Q: How can an antibody grip a largely helical surface where charged lysines sit among exposed hydrophobic side chains? The target is sulfurtransferase complex subunit TusB from a Thorarchaeota archaeon.

Target: MKVVLVKVLIWISDECKSLFEVVDGIKKSGNEVGLLLVQDGVFQADKGNPCSKGVMKLGVPVYAARPHVQERGLEGRLTPGVSLVDFGDMVDLAMDKYEMIVSL

Starting antibody Fv: VH: EVKLEESGGGLVQPGGSMKLSCVASGITVSKNFTSWVRQSPEKGLEWVAEIWPKRNKSATHYAASVKGRFTISRDDSKSSVYLQMNNLRPEDTGIYYCTTDNGERLDKYYWGQGTSLTVSS VL: DIVLTQSPASLAVSLGQRATISCRASESLHAFGINALNWFQQRPGQPPKLLIYAASLLGSGVPARFSGSGSGTDFSLNIHPMEEDDTAMYFCQQDFFGSITFGGGTKLEIK

Predicted structure:
Amino acid sequence: MKVVLVKVLIWISDECKSLFEVVDGIKKSGNEVGLLLVQDGVFQADKGNPCSKGVMKLGVPVYAARPHVQERGLEGRLTPGVSLVDFGDMVDLAMDKYEMIVSL
Amino acid sequence: EVKLEESGGGLVQPGGSMKLSCVASGITVSKNFTSWVRQSPEKGLEWVAEIWPKRNKSATHYAASVKGRFTISRDDSKSSVYLQMNNLRPEDTGIYYCTTDNGERLDKYYWGQGTSLTVSS
Amino acid sequence: DIVLTQSPASLAVSLGQRATISCRASESLHAFGINALNWFQQRPGQPPKLLIYAASLLGSGVPARFSGSGSGTDFSLNIHPMEEDDTAMYFCQQDFFGSITFGGGTKLEIK
């Protein structure tokens, strides 16, 4: 059986959701993974949130939906290294940059 | 093989300054969270300072006991991390370790051999 | 900062028997579906080495006689069977929540 390299985008809509095992498993299989934070999931990118350092230590690209960040007043509080994306960018991530989408 | 090598420790008087170096091989230092951790019989292992990956804007953080006196920095072209220590106190005495995560795998964490610092009259 | 309290401070265990070391955190370390606690071994004259990450997962190249358990605020490191080379200091550590913090350490010896 061959291990196939896949680029996986994980959509995250909750605070401090079960990311570690999924991310660790995907990376150990030789695949790539990125995180897209949407809705309340964007609180994981708040530098004042205890979870935010842990998210960055997963060592994968972290994106946050700008409209959801703005709605929650987080724009000036993002953890260093989070990429803000608009809805068009999110389509590009889901359709072009990544090959598999997983909602958590 | 990942290797971290610290240097620059020694004997210094209170109020003095010292610069520690950590040379990394087998990893890309700019992709890792790198810290200085010190060890003494009185306090055990004590985190001192951390520099984040380049993708995280190389953000730096310090323990309260050293903030304003110590500066962590990284030179990516030399694969090195530094700790500039000013206004040293006797309680800064200890073995200073450079540590780093793997950056790409969550099951690895690396430590150097340490360099000894003694702050004494 | 999250305070990690280890017990016991010193432990002597017969060859082949089980050693158990506890670590208690002042706040829950549960996040992202894991318990973000690491265990390190420091043999005499050597730097620390990772044993366990995420409370229960073995570090790379670590023998299966080491195991970790626990959740939230209460964690344990188990060594079974105890071997001569396991004489060392053992530290718990967390690095997900703010400043990196360590337990006070446990000295483990052969009885």

A: The starting design offers carboxylates to the lysines: heavy-chain Glu50 pairs with target Lys53, and heavy-chain Asp101 and light-chain Asp95 with target Lys57. Hydrophobic side chains gather around target Phe20. Numbering is sequential along each chain. All structures and outcomes here are computed, and none is confirmed by experiment.

Q: The first trial puts isoleucine in place of heavy-chain Trp52 (CDR-H2), phenylalanine in place of light-chain Tyr53 (framework) and arginine in place of light-chain Gly98 (CDR-L3). What's the binding outcome?

A: A large predicted reduction, so the starting design remains the parent, the best so far. There, Trp52 rests against target Lys53 and Thr79, Tyr53 touches target Phe20 and hydrogen-bonds to Lys28, and Gly98's backbone bonds to target Lys53. The variant has no reliable pose, and no one mutation can be blamed.

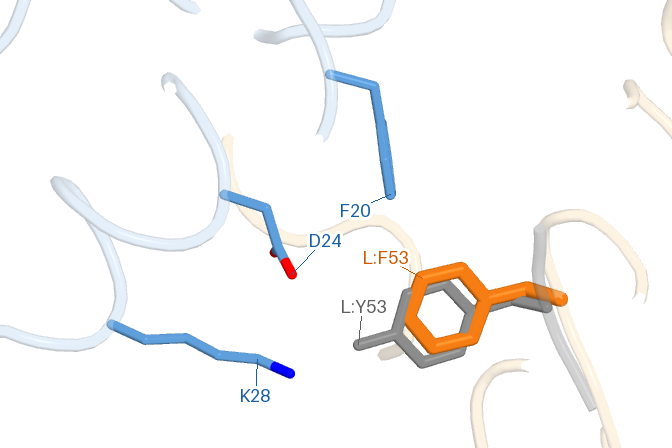
Phenylalanine (orange) in place of light-chain Tyr53 (gray), overlaid on the parent's pose, with target Phe20, Asp24 and Lys28 (blue). Only one of the repeated predictions is pictured each time, with dashes for its possible hydrogen bonds; the discussion ignores those that don't recur across predictions.

Q: Is lysine in place of heavy-chain Arg55 (CDR-H2), with tryptophan in place of light-chain Phe32 (CDR-L1), an improvement or a regression?

A: A predicted regression. In the parent, Arg55 touches target Gly59, and Phe32 nestles among target Cys16, Gln44, Cys51, Gly54 and Val55. Tryptophan may be too bulky there, but the variant's placement is uncertain.

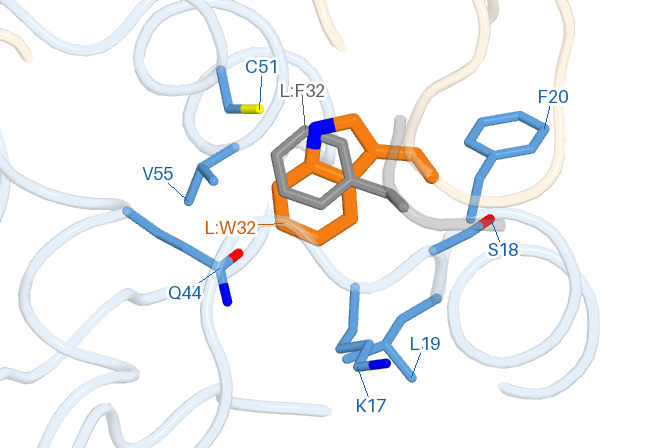
Tryptophan in place of light-chain Phe32, with target Leu19, Gln44, Cys51 and Val55.

Q: Which way does affinity move with arginine in place of heavy-chain Asp101 (CDR-H3) and threonine in place of light-chain Gly98?

A: Sharply downward, in the prediction. No dependable pose emerges. Arginine puts a positive charge where Asp101 pairs with target Lys57, so repulsion is plausible, though threonine may contribute.

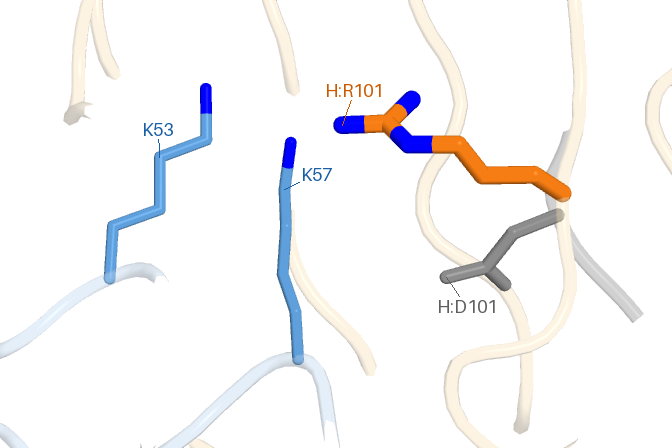
Arginine in place of heavy-chain Asp101, with target Lys53 and Lys57.

Q: Does binding improve with valine in place of heavy-chain Lys57 (CDR-H2), lysine in place of light-chain Tyr53 and tryptophan in place of light-chain Phe96 (CDR-L3)?

A: Yes, predicted binding improves, and all three carry forward. Tryptophan keeps the contacts with target Gly54 and Lys57, and its larger ring also reaches Phe20. Valine still touches target Pro80, while the new lysine gives up the tyrosine's contacts. Heavy-chain Arg55 gains a hydrogen bond to target Gly59's backbone. The credit cannot be apportioned.

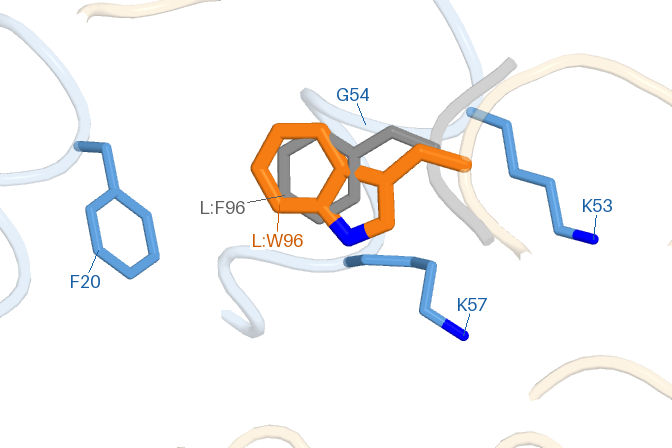
Tryptophan in place of light-chain Phe96, with target Phe20, Gly54 and Lys57.

Q: How does tyrosine in place of heavy-chain Asp101 alter the interaction?

A: The modelled interaction is diminished. Tyrosine lies against target Lys57 but cannot form aspartate's salt bridge, suggesting that packing is no substitute for charge here.

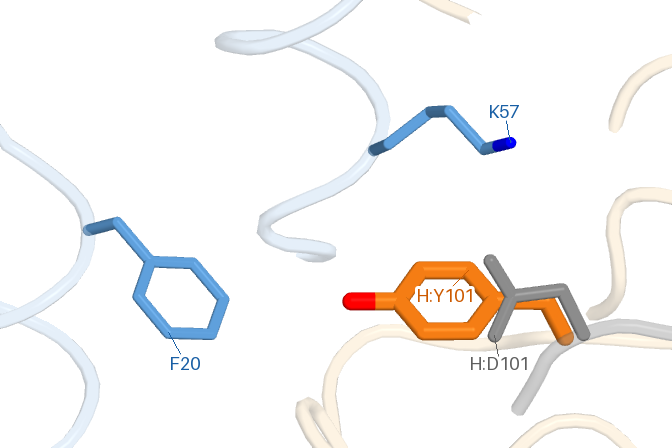
Tyrosine in place of heavy-chain Asp101, with target Phe20 and Lys57.

Q: In the heavy chain, aspartate in place of Glu50 (CDR-H2), lysine in place of Val57 and asparagine in place of Gly103 (CDR-H3) would impair recognition. True or false?

A: True, predicted recognition suffers. Yet the salt bridge to target Lys53, the contact with Pro80 and the backbone bond to Lys27 all persist, and asparagine adds contact with target Gly59. The contacts don't explain the decline.

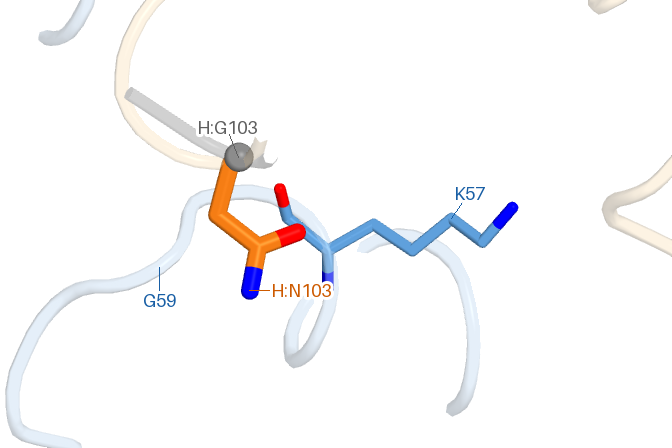
Asparagine in place of heavy-chain Gly103, with target Lys57 and Gly59.

Q: What's the outcome of glycine in place of heavy-chain Arg55, threonine in place of heavy-chain Leu106 (CDR-H3) and proline in place of light-chain Phe32?

A: A large reduction in predicted binding, with no trustworthy pose. The parent's Arg55 bonds to the backbone of target Gly59 and Val60, Leu106 touches target Phe20 and Asp24, and Phe32 covers the patch around target Cys51. Lost contacts or altered loop shapes could be responsible.

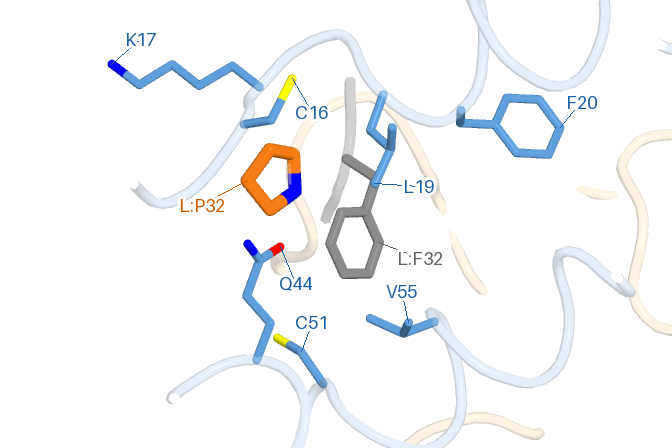
Proline in place of light-chain Phe32, overlaid on the parent's pose, with target Leu19, Phe20, Cys51 and Val55.

Q: Is leucine in place of heavy-chain Ala59 (CDR-H2) an improvement or a regression?

A: A large predicted regression. Alanine sits against target Pro80, and the leucine variant cannot be placed reliably. There is probably room for only a small side chain.

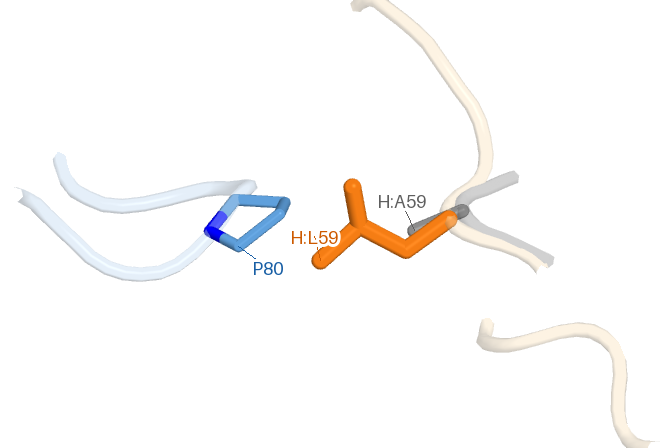
Leucine in place of heavy-chain Ala59, overlaid on the parent's pose, with target Pro80.

Q: Where does affinity go with lysine in place of heavy-chain Val57 and valine in place of light-chain Phe32?

A: Upward, as modelled, making this the parent. The restored lysine touches target Pro80, as valine does, and heavy-chain Asn56 gains contact with target Met56. Light-chain Val32 packs only against target Cys51, whereas phenylalanine also reaches Leu19, Gly54 and Val55. A large ring seems unnecessary there, though neither mutation is tested alone.

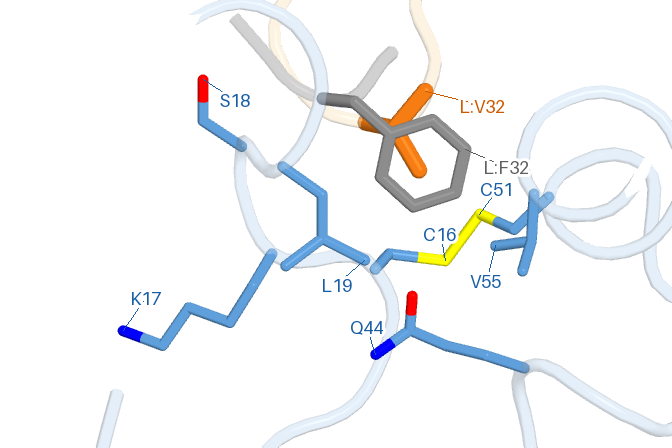
Valine in place of light-chain Phe32, with target Leu19, Cys51 and Val55.

Q: Does binding improve with glutamate in place of heavy-chain Arg55, isoleucine in place of heavy-chain Gly103 and arginine in place of light-chain Asp95 (CDR-L3)?

A: No, predicted binding declines steeply, and the pose is unresolved. Glutamate cannot donate Arg55's hydrogen bond, isoleucine adds bulk where glycine skims target Lys57 and Leu58, and arginine reverses the charge of Asp95, a partner of that lysine. Any of these could matter.

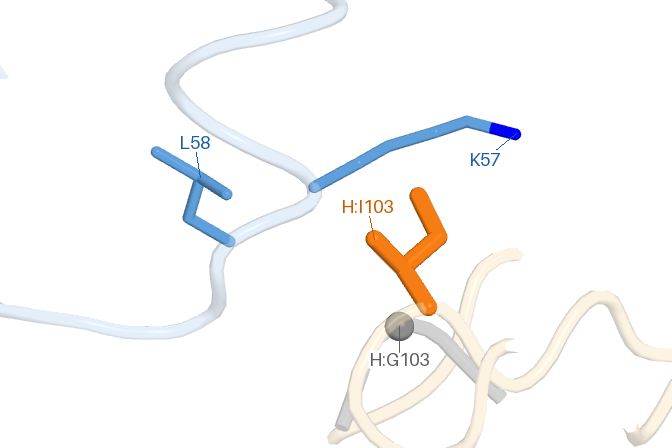
Isoleucine in place of heavy-chain Gly103, overlaid on the parent's pose, with target Lys57 and Leu58.

Q: How does proline in place of heavy-chain Glu104 (CDR-H3) alter the interaction?

A: The predicted interaction is enhanced, and proline joins the parent. Glutamate only grazes target Lys27, whereas proline settles against target Phe20 and Lys57. Its nonpolar ring probably suits the aromatic ring and the lysine's hydrocarbon stem, and may also stiffen the loop.

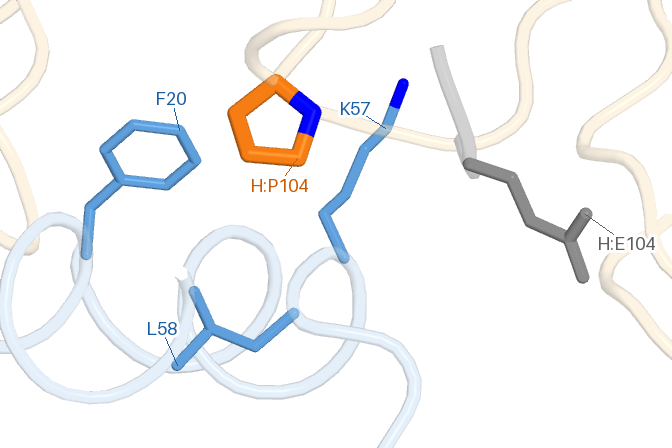
Proline in place of heavy-chain Glu104, with the earlier binder overlaid on the new pose, beside target Phe20, Lys57 and Leu58.

Q: Alanine in place of heavy-chain Arg55, aspartate in place of heavy-chain Asn56 (CDR-H2) and asparagine in place of light-chain Ala31 (CDR-L1) would impair recognition. True or false?

A: True, predicted recognition is greatly impaired. The hydrogen bonds from Arg55 and Asn56 to the backbone of target Gly59 and Pro80 vanish, leaving only glancing contacts. Light-chain position 31 still touches target Cys51, so the heavy-chain pair is the likelier cause.

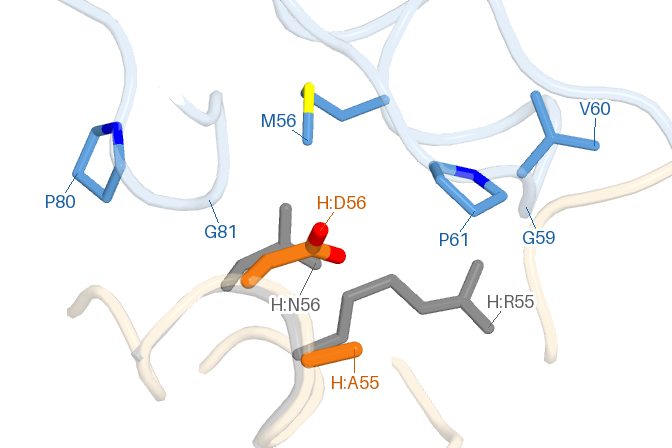
Alanine and aspartate in place of heavy-chain Arg55 and Asn56, with target Met56, Gly59, Pro80 and Gly81.

Q: What's the outcome of methionine in place of heavy-chain Glu50?

A: A large reduction in expected binding. No convincing pose remains. Methionine is similar in length but uncharged, which points to the salt bridge with target Lys53 as important.

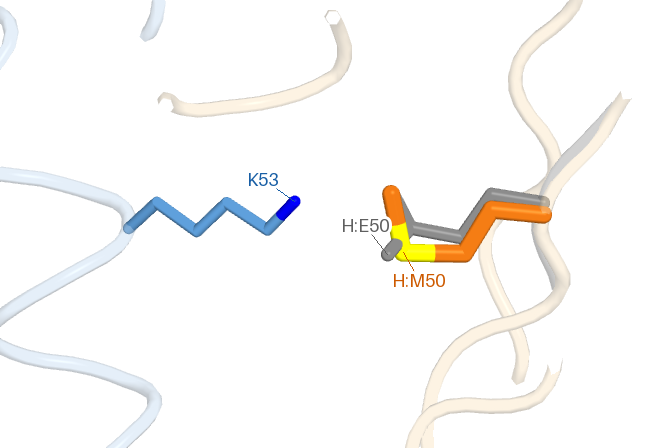
Methionine in place of heavy-chain Glu50, overlaid on the parent's pose, with target Lys53.

Q: Is glutamate in place of light-chain Gly98 an improvement or a regression?

A: Neither; it is predicted to perform on par, and the parent stays. Glycine makes no consistent contact in this parent, and glutamate merely brushes target Lys47, apparently too lightly to help.

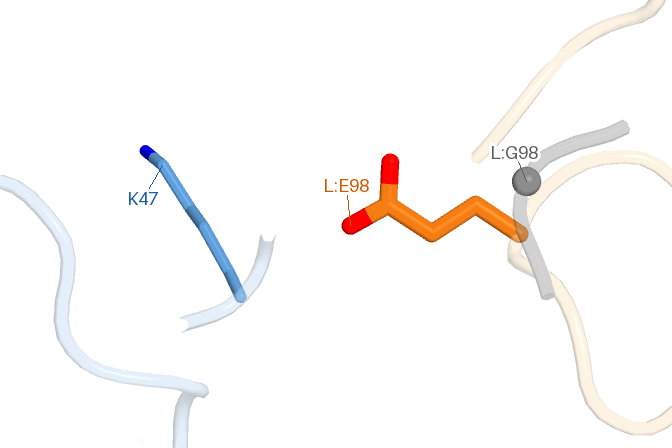
Glutamate in place of light-chain Gly98, with target Lys47.

Q: Which way does affinity move when the heavy chain has isoleucine in place of Phe33 (CDR-H1), glutamate in place of Lys57 and tyrosine in place of Arg105 (CDR-H3)?

A: Far downward, by prediction. Phe33 lies against target Lys53 and Lys57, but isoleucine reaches only the latter. Tyrosine trades Arg105's contact with target Phe20 for Lys28, and glutamate meets target Pro80 where lysine skims Gly81. Poorer coverage of target Lys53 and Phe20 may be the cost.

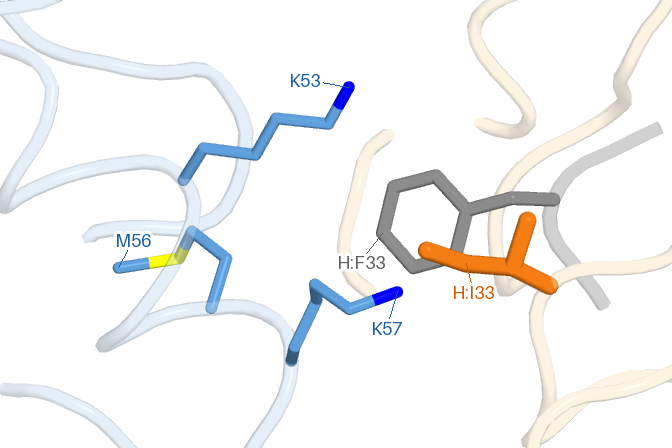
Isoleucine in place of heavy-chain Phe33, with target Lys53, Met56 and Lys57.

Q: Does binding improve with leucine in place of heavy-chain Phe33, asparagine in place of heavy-chain Asp101 and phenylalanine in place of light-chain Trp96?

A: No, computed binding falls greatly, with no settled pose. All three parent residues contact target Lys57, so shrinking two and neutralizing the other plausibly dismantles its cradle.

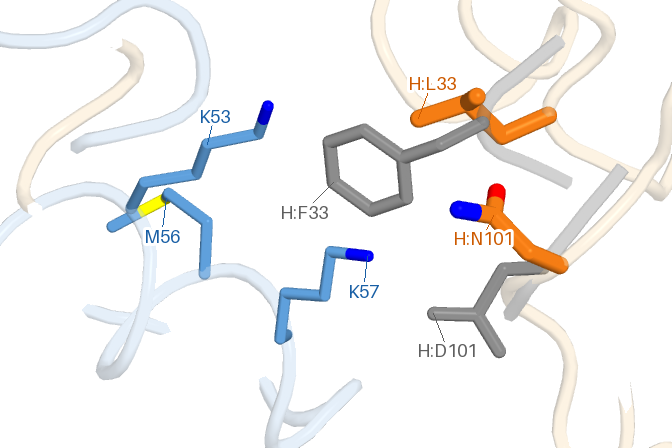
Leucine and asparagine in place of heavy-chain Phe33 and Asp101, overlaid on the parent's pose, with target Lys53, Met56 and Lys57.

Q: Which design is best overall?

A: The one carrying heavy-chain Pro104 and light-chain Val32, Lys53 and Trp96. It is predicted to bind far better than the start, with moderate confidence in its interface.

Final design: VH: EVKLEESGGGLVQPGGSMKLSCVASGITVSKNFTSWVRQSPEKGLEWVAEIWPKRNKSATHYAASVKGRFTISRDDSKSSVYLQMNNLRPEDTGIYYCTTDNGPRLDKYYWGQGTSLTVSS VL: DIVLTQSPASLAVSLGQRATISCRASESLHAVGINALNWFQQRPGQPPKLLIKAASLLGSGVPARFSGSGSGTDFSLNIHPMEEDDTAMYFCQQDWFGSITFGGGTKLEIK

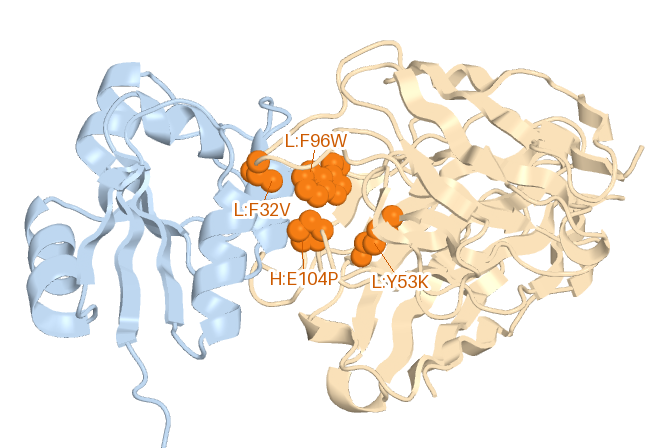
The final complex, with the target pale blue, the binder pale orange and side chains that differ from the start as orange spheres.

Q: What does this target want from a binder?

A: The predictions favor carboxylates facing its central lysines: heavy-chain Glu50 for target Lys53, and heavy-chain Asp101, probably with light-chain Asp95, for target Lys57. Aromatic heavy-chain Phe33 and Trp52 and light-chain Trp96 flank those lysines, though their support comes only from combined mutations.

Around target Phe20, they favor compact nonpolar residues: heavy-chain Pro104 and, less certainly, light-chain Val32, whose backbone bonds to target Leu19 and Phe20 in the final design. Near target Gly59 and Pro80, they favor hydrogen-bond donors, heavy-chain Arg55 and Asn56, beside a small heavy-chain Ala59. They disfavor neutralizing or reversing the acidic partners, removing those donors and crowding target Pro80.